The target is GreA, a transcription elongation factor from a bacterium of the Terrabacteria group. Its site has two parts: a helical face where glutamates mix with hydrophobic side chains, and a neighboring patch made mostly of loops and strands.

Target sequence: MKEKQQHLTLEGIKKFQDELEFLTQVKMEEIKEKLQEARAQGDLSENAEYDAAREEQAIVYERIQELQFILKNAVVIESDETSDIINIGSTVTYKNDESTEKETFKIVGSAEANPFDNKISNESPIAQALLGKRQGESVNVSTPKGIITVSIIEVQ

Starting antibody Fv: VH: QVQLQESGPGLVKPSETLSLTCTVSGGSMSSSYYRFGWIRQPPGKGLEWIGSINYRGSANYNPSLKSRVTISVDTSKNQFSLKMNSMTAADTAVYYCARAVSWYSSLGPFFSSGNRQYWGQGTLVTVSS VL: QSALTQPPSVSGAPGQRVAISCTGSSANIGAGYAVHWYQQLPRTAPKLLIYGNSNRRSGVPDRFSGSQSGTSASLVITGLQPEDEADYFCQSLDLSLKAVVFGTGTKVTVL

In silico complex, binder last:
């Protein structure tokens, strides 16, 4: 099985380390208490509370294993505050040359991508077209509908 | 085993408010990884996400519906609810509730790691005078 | 104006291979958001088949497989069976809409 590198910012690594610590130090202890309380009820009700706690335990174990994998395979990407070149961790504002609408997002590793946080994967077609470019450049992005041209307005 | 069941009226008059409740049985709602969602499907058509909520009350809504939708949660009753104002005939649909696990940012606020997604059987809501 | 577009229908004889496309954009699949696939039998709730682009849900036959490339995704059913006749939906997230988006749906007919 091939282990895939996980490109993370320092911020991303700390977030995942904090989550892993919380899950192992706090959440698993809470689940152990739920399991003990459910067992104290005996077999009177098919142990619905026990089954629920076991499901939560499984969910948390799966997340712990995944966080450990991500952190074990992490490749740190540090922000260069003086660089105007787009890299993983950059916040980019761009627009389609045929539109006045601007879009802003942060380029992150796939494990951090989230539209509700305006984060896109570095492996995405638009991120790959933008990586290595500078503020003020225009780039072409392949889409299923054809090639579009976007202008880089700001890089942070 | 976790089960979800929608309850509420099957008929709503135009301009009135729809109120639906989803009861979660066979499990707890109290995990930061659970998202509780409402999805609807007009007869013979596709699925539309309405919104989702966690057990602490933090909600996300479909922007096309946000102005008239409220989702709420009551963990003491193992329930979460949908209110949708100003109903029209276009809102006639089967309404589903669901619970999913969402811990990856690329998976979003309404997903599961496979075996942990559960849907109710759905309830038809007809908007007619 | 659906964010994810699917063919309205595909068909095949038992034992054949069918493929269902899910065409997105740079705002959804092309932004690196995973694609999930659902099967919906008549008068039932959708059932998750594939999550995270290519992972089968437990209990789903291995004749179902998912893949993603660029701004599009695909669900493939090999060895088509009569019980596979259903509606199939893809689902992802969309950056521009800040929403969960479903595909337009594909009816699979087994001949």
């Amino acid at each position: 099985m091939k282990e895939k590198q996980q490109h993370l910012t320092l911020e991303g690594i700390k977030k995942f380390q904090d989550e892993l610590e919380f899950l192992t130090q706090v959440k698993m202890e809470e689940i152990k208490e739920k399991l003990q309380e459910a067992r104290a009820q005996g077999d009177l009700s098919e142990n619905a509370e026990y089954d629920a706690a076991r499901e939560e335990q499984a969910i948390v174990y799966e997340r712990i294993q995944e966080l450990q994998f991500i952190l074990k395979n992490a490749v740190v990407i540090e922000s260069d505050e003086t660089s105007d070149i787009i890299n993983i961790g950059s916040t980019v504002t761009y627009k389609n040359d045929e539109s006045t609408e601007k879009e802003t997002f942060k380029i992150v590793g796939s494990a951090e991508a989230n539209p509700f946080d305006n984060k896109i994967s570095n492996e995405s077609p638009i991120a790959q077209a933008l990586l290595g470019k500078r503020q003020g450049e225009s780039v072409n992005v392949s889409t299923p509908k054809g090639i579009i041209t976007v202008s880089i307005i700001e890089v942070q | 085993q976790v089960q979800l069941q929608e309850s509420g009226p099957g008929l709503v008059k135009p301009s009135e408010t729809l109120s639906l409740t989803c009861t979660v049985s066979g499990g707890s709602m109290s995990s930061s990884y659970y998202r509780f969602g409402w999805i609807r499907q007009p007869p013979g058509k596709g699925l539309e996400w309405i919104g989702s909520i966690n057990y602490r009350g933090s909600a996300n809504y479909n922007p096309s519906l946000k102005s008239r939708v409220t989702i709420s949660v009551d963990t003491s009753k193992n329930q979460f609810s949908l209110k949708m104002n100003s109903m029209t005939a276009a809102d006639t649909a089967v309404y589903y509730c669901a619970r999913a696990v969402s811990w990856y940012s690329s998976l979003g606020p309404f997903f599961s790691s496979g075996n942990r997604q559960y849907w109710g059987q759905g309830t038809l809501v007809t908007v007619s005078s | 104006q659906s964010a994810l577009t699917q063919p309205p229908s595909v068909s095949g004889a038992p034992g054949q291979r069918v493929a269902i496309s899910c065409t997105g954009s740079s705002a959804n699949i092309g932004a690196g958001y995973a694609v999930h696939w659902y099967q919906q039998l008549p008068r039932t709730a959708p059932k998750l088949l594939i999550y995270g682009n290519s992972n089968r849900r437990s209990g789903v036959p291995d004749r179902f497989s998912g893949s993603q490339s660029g701004t599009s995704a695909s669900l493939v059913i090999t060895g088509l069976q009569p019980e596979d006749e259903a509606d199939y939906f893809c689902q992802s997230l969309d950056l521009s809409l800040k929403a969960v988006v479903f595909g337009t749906g594909t009816k699979v007919t087994v001949l």

Residues are numbered sequentially along each chain, not by an antibody scheme. All structures and binding effects described here are computed, and none is measured. Each mutant is made from, and compared with, the best design so far, called the incumbent.

## Mutant 1

Heavy-chain Y33 hydrogen-bonds to target E19 and rests against L23 and R63, while light-chain G32 grazes target S121 and S124. What do heavy-chain Y33G and light-chain G32Q do together?

Computed binding goes down sharply, and the mutant cannot be placed reliably on the target. Removing the ring may leave a gap, or glutamine may crowd a spot suited to glycine.

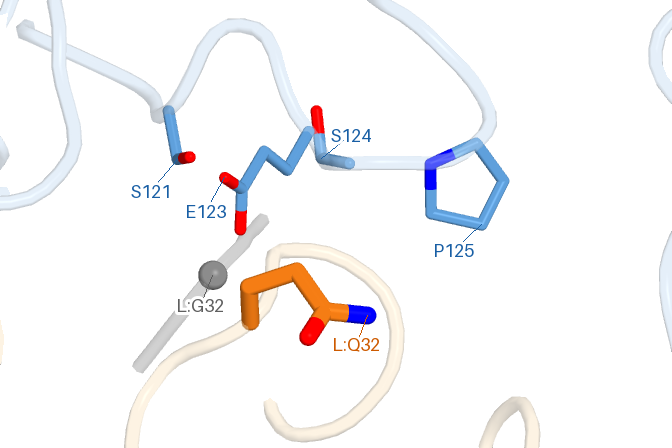
Light-chain G32Q, with the old residue in gray, the new in orange, and target S121, E123, S124 and P125 in blue. These views use one predicted model apiece and draw its polar contacts as dashes; some don't hold up in repeat predictions, and the text doesn't count them.

## Mutant 2

In CDR-H3, heavy-chain G108 has no lasting target contact, whereas R116 lies against target I59 and forms a salt bridge with E62. How does G108D with R116F fare?

It ranks far worse, with no dependable model of the complex. Phenylalanine cannot form the salt bridge, and both mutations make the loop more negative near an acidic helix, so either could be responsible.

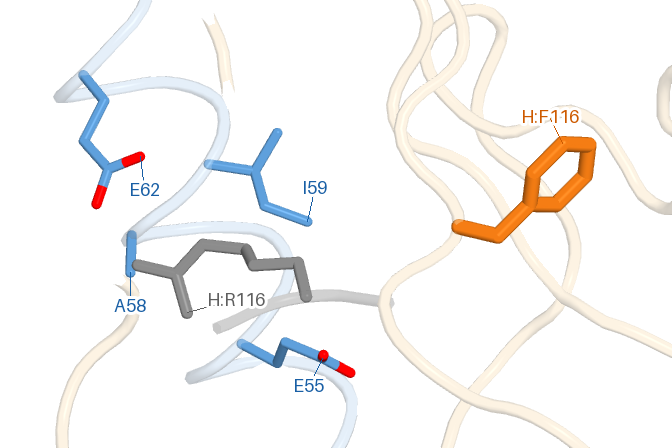
Heavy-chain R116F, overlaid on the earlier design's pose, with target E55, A58, I59 and E62.

## Mutant 3

Heavy-chain P109 makes no consistent contact with the target. Does P109T matter?

The mutation is predicted to be harmless but brings no gain, so the starting design stays. Threonine finds no steady partner either, and the loop apparently tolerates losing proline's rigidity.

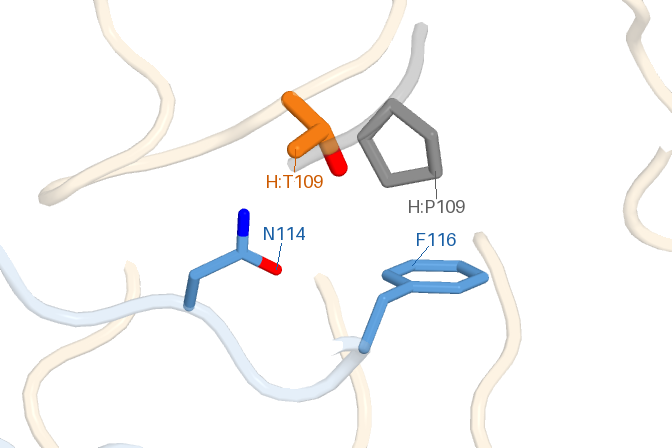
Heavy-chain P109T near target N114 and F116, with the old binder overlaid on the new pose.

## Mutant 4

Heavy-chain Y33F removes only the hydroxyl from the CDR-H1 tyrosine that bonds to target E19 and touches L23 and R63. What follows?

The mutant ranks better and becomes the incumbent. The ring now sits against target E56, I59 and V60, and heavy-chain S31 gains hydrogen bonds to target K27 and E56. Without a hydroxyl to satisfy, the ring probably settles more easily onto the helix's hydrophobic patch.

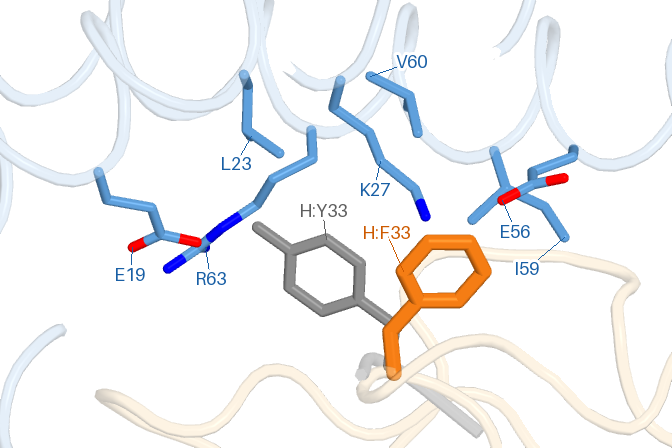
Heavy-chain Y33F among target E19, L23, E56, I59, V60 and R63.

## Mutant 5

Heavy-chain F33 touches target E56, I59 and V60, and light-chain L95 touches target P115 and N118. What if heavy-chain F33Y is paired with light-chain L95R?

The pair is expected to hurt. Arginine forms a salt bridge with target E103 and keeps P115. Tyrosine returns to target E19, and heavy-chain S31 loses both hydrogen bonds. Undoing the previous gain could explain the result, leaving the arginine's own effect unknown.

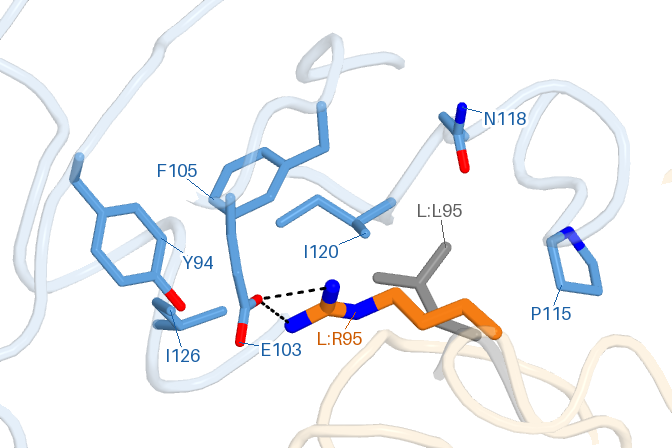
Light-chain L95R with target E103, F105, P115 and N118.

## Mutant 6

Light-chain L95M alone keeps a hydrophobic side chain where CDR-L3 meets target P115 and N118. How does it compare?

Computed binding goes down. Methionine keeps target P115 but trades N118 for I120. Branched leucine may fit this surface better than a longer, more flexible chain.

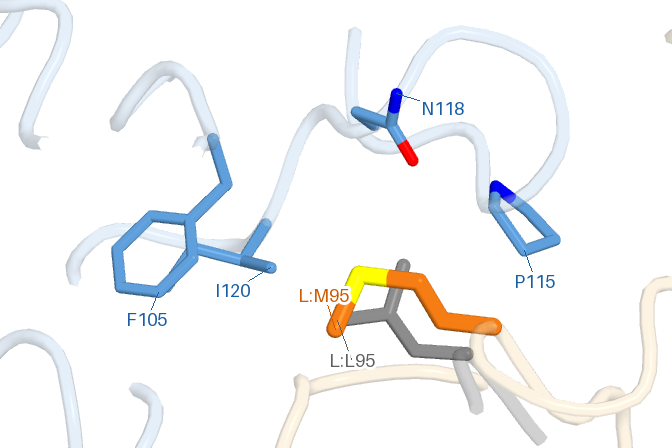
Light-chain L95M with target F105, P115, N118 and I120.

## Mutant 7

Light-chain Y33 covers target A113, N114 and P115 and hydrogen-bonds to the K119 backbone, while light-chain L95 meets target P115 and N118. What comes of Y33I with L95I?

The combination is predicted to be very harmful, and no trustworthy binding pose emerges. Isoleucine offers neither tyrosine's flat face nor its hydroxyl, a plausible cause, though L95I may contribute.

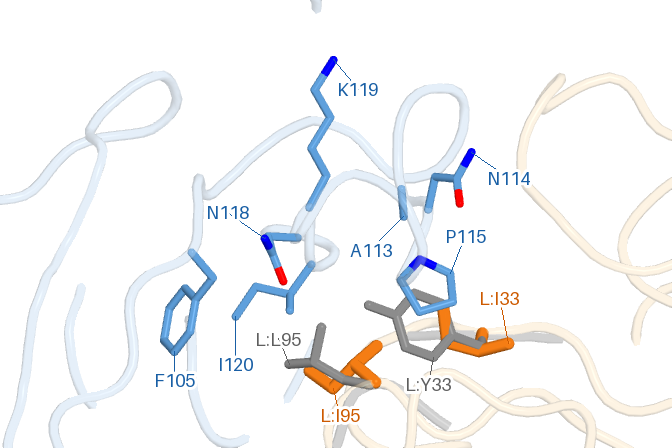
Light-chain Y33I and L95I, overlaid on the earlier design's pose, with target A113, N114, P115, N118 and K119.

## Mutant 8

Heavy-chain R116K keeps the charge that pairs with target E62, and light-chain Y33W keeps an aromatic ring at the position touching target A113 to P115 and K119. What is their joint effect?

They are predicted to diminish binding greatly. Lysine touches target E55 and I59 but loses the E62 bridge. Tryptophan adds target I120 but loses the K119 bond, and light-chain A31 loses its hold on target I120 and S121. The larger ring may displace its neighbor, although the lysine could be equally at fault.

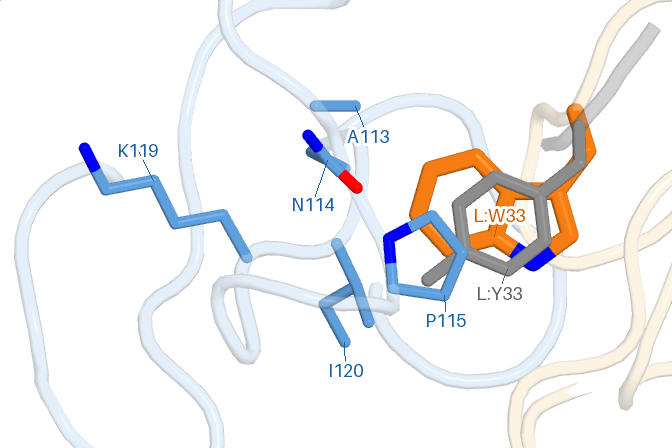
Light-chain Y33W with target A113, N114, P115, K119 and I120.

## Mutant 9

Heavy-chain G27 only brushes target A52, and heavy-chain R116 engages target I59 and E62. What happens when G27K accompanies R116K?

This mutant ranks far worse. Heavy-chain K27 reaches target A52 and forms a salt bridge with E55, but the E62 bridge disappears, as do the hydrogen bonds of heavy-chain S31. Every mutant replacing heavy-chain R116 has fared badly, suggesting that arginine's reach and forked tip matter, though none changes it alone.

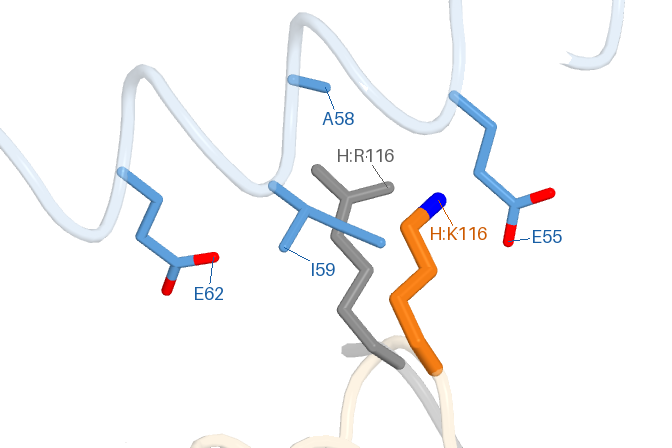
Heavy-chain R116K with target E55, A58, I59 and E62.

## Mutant 10

Heavy-chain S112, in CDR-H3, has no regular partner on the target. What does the bulk of S112W do?

It is predicted to be harmful. Tryptophan finds no partner either, while heavy-chain S31 loses its bond to target K27 and heavy-chain F33 exchanges target E56 for L23. The effect may be indirect, passed between neighboring loops.

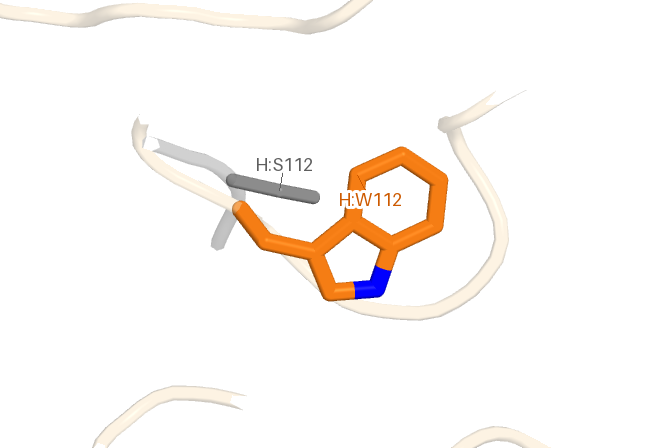
Heavy-chain S112W, with no target residue near enough to draw.

## Mutant 11

In the incumbent, heavy-chain S106 lacks a stable contact and G108 just skims target F116. How do S106Q and G108Y perform?

Together they are expected to hurt. Neither new side chain engages the target consistently, so the contacts do not explain the loss.

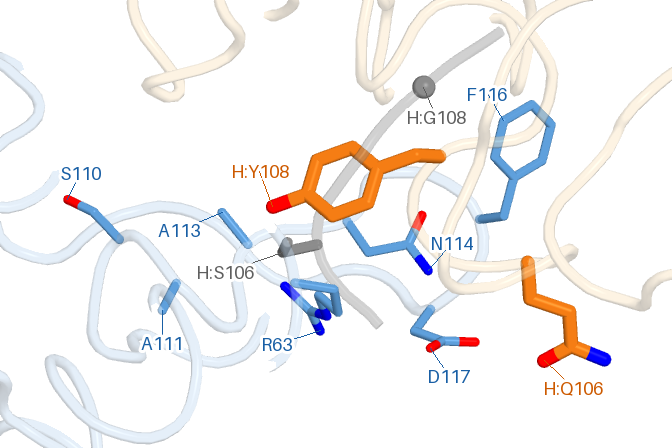
Heavy-chain S106Q and G108Y with target R63, A111, A113, N114 and F116.

## Mutant 12

Heavy-chain S31 hydrogen-bonds to target K27 and E56, while light-chain S26 scarcely reaches target I126. What results from heavy-chain S31R with light-chain S26Y?

Computed binding goes up, and both mutations are carried forward. Arginine forms a salt bridge with target E56, though it also approaches the like-charged K34. Tyrosine lies against target Y94, V141 and T143, and its backbone bonds to that of S142. The charge pair and the wider coverage of the strands are both plausible gains, and their shares cannot be separated.

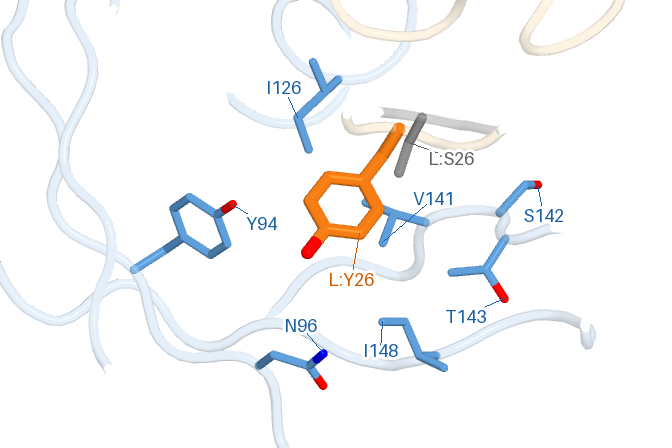
Light-chain S26Y with target Y94, I126, V141, S142 and T143.

## Mutant 13

Heavy-chain Y34 leans on target I59. Light-chain A31 touches target I120 and shares a backbone hydrogen bond with S121. Where do heavy-chain Y34H and light-chain A31L lead?

The mutant ranks far worse than the incumbent. Histidine hardly reaches target I59, while leucine keeps alanine's contacts and adds target I126. Poorer cover of I59 is a likely cost, but leucine could also be too large for its space.

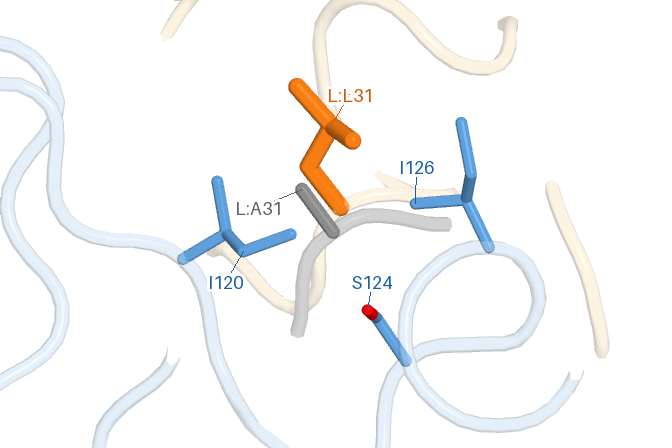
Light-chain A31L with target I120, S124 and I126.

## Mutant 14

Heavy-chain S105 has no persistent contact in the incumbent, and light-chain S96 hydrogen-bonds to target E103. What about heavy-chain S105Y with light-chain S96L?

The pair is predicted to boost binding and joins the incumbent. Leucine rests against target E103 in place of the hydrogen bond, and light-chain Y26 gains a hydrogen bond to target Y94. Heavy-chain Y105 makes no steady contact. The light chain may be seated better, though an indirect effect of S105Y cannot be excluded.

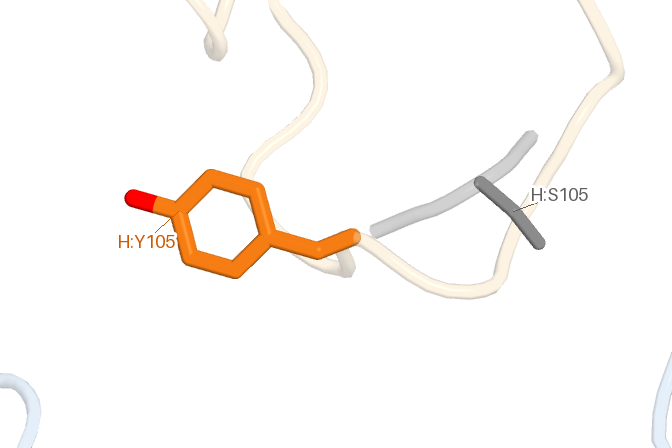
Heavy-chain S105Y, with the old binder overlaid on the new pose and no target residue near enough to draw.

## Mutant 15

Light-chain D94 makes only glancing contact with target P115. Does D94G change anything?

Computed binding goes down. Glycine still grazes P115, but light-chain S25 and T71 lose contact with target T143 and S142, respectively. Aspartate may help hold the light-chain loops in a shape that flexible glycine does not maintain.

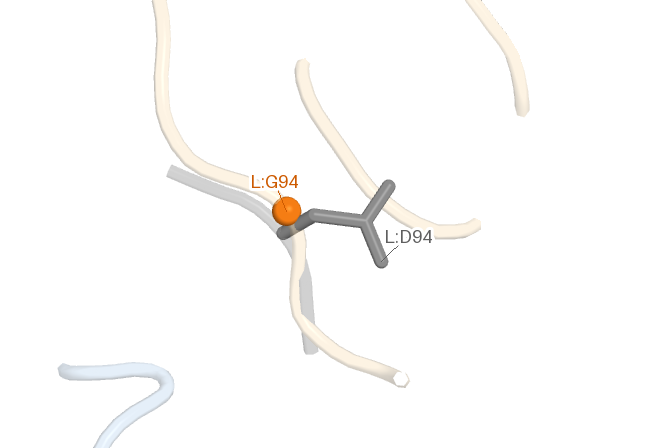
Light-chain D94G, with no target residue within drawing range.

## Mutant 16

Heavy-chain Y104 lightly touches target K15, N114, D117 and K119. Light-chain Y33 covers target A113 to P115 and bonds to the K119 backbone. How do heavy-chain Y104N and light-chain Y33E fare?

They are expected to hurt severely, and the model yields no reliable complex. Losing light-chain Y33 is the likelier cause, since every mutant replacing it does very poorly, though always alongside a second mutation.

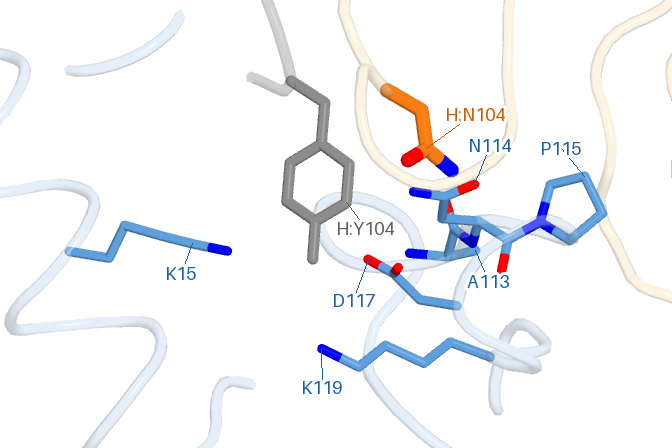
Heavy-chain Y104N, overlaid on the earlier design's pose, with target K15, N114, D117 and K119.

## What GreA asks of a binder

Mutant 14 is the best design overall, ranking far better than the start with a confidently predicted interface. It carries heavy-chain S31R, Y33F and S105Y and light-chain S26Y and S96L.

Its sequence: VH: QVQLQESGPGLVKPSETLSLTCTVSGGSMSRSFYRFGWIRQPPGKGLEWIGSINYRGSANYNPSLKSRVTISVDTSKNQFSLKMNSMTAADTAVYYCARAVSWYYSLGPFFSSGNRQYWGQGTLVTVSS VL: QSALTQPPSVSGAPGQRVAISCTGSYANIGAGYAVHWYQQLPRTAPKLLIYGNSNRRSGVPDRFSGSQSGTSASLVITGLQPEDEADYFCQSLDLLLKAVVFGTGTKVTVL

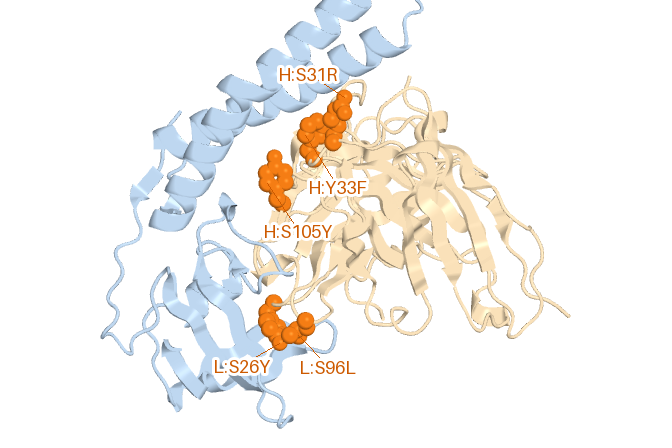
The whole final complex, with the target pale blue, the binder pale orange and the side chains that differ from the start as orange spheres.

On the helical face, the predictions favor hydrophobic cover of target I59 by heavy-chain F33, Y34, V101 and W103. Phenylalanine over tyrosine at heavy-chain position 33 is the only gain traced to a single mutation. Around this core, heavy-chain arginines 31, 99 and 116 pair with target E56, E55 and E62, respectively.

On the loops and strands, they favor light-chain Y33, with its ring on target P115 and a hydrogen bond to the K119 backbone, together with leucine at light-chain position 95. The best design also keeps a small light-chain A31 beside target I120, lays light-chain Y26 across target Y94, V141 and T143, and sets light-chain L96 against target E103.

The predictions argue against assuming that similar residues are interchangeable, whether methionine for light-chain L95 or, on evidence from paired mutations, lysine for heavy-chain R116 and tryptophan for light-chain Y33. They also disfavor tryptophan at heavy-chain position 112 and glycine at light-chain position 94, where residues with little or no target contact still appear to shape the interface.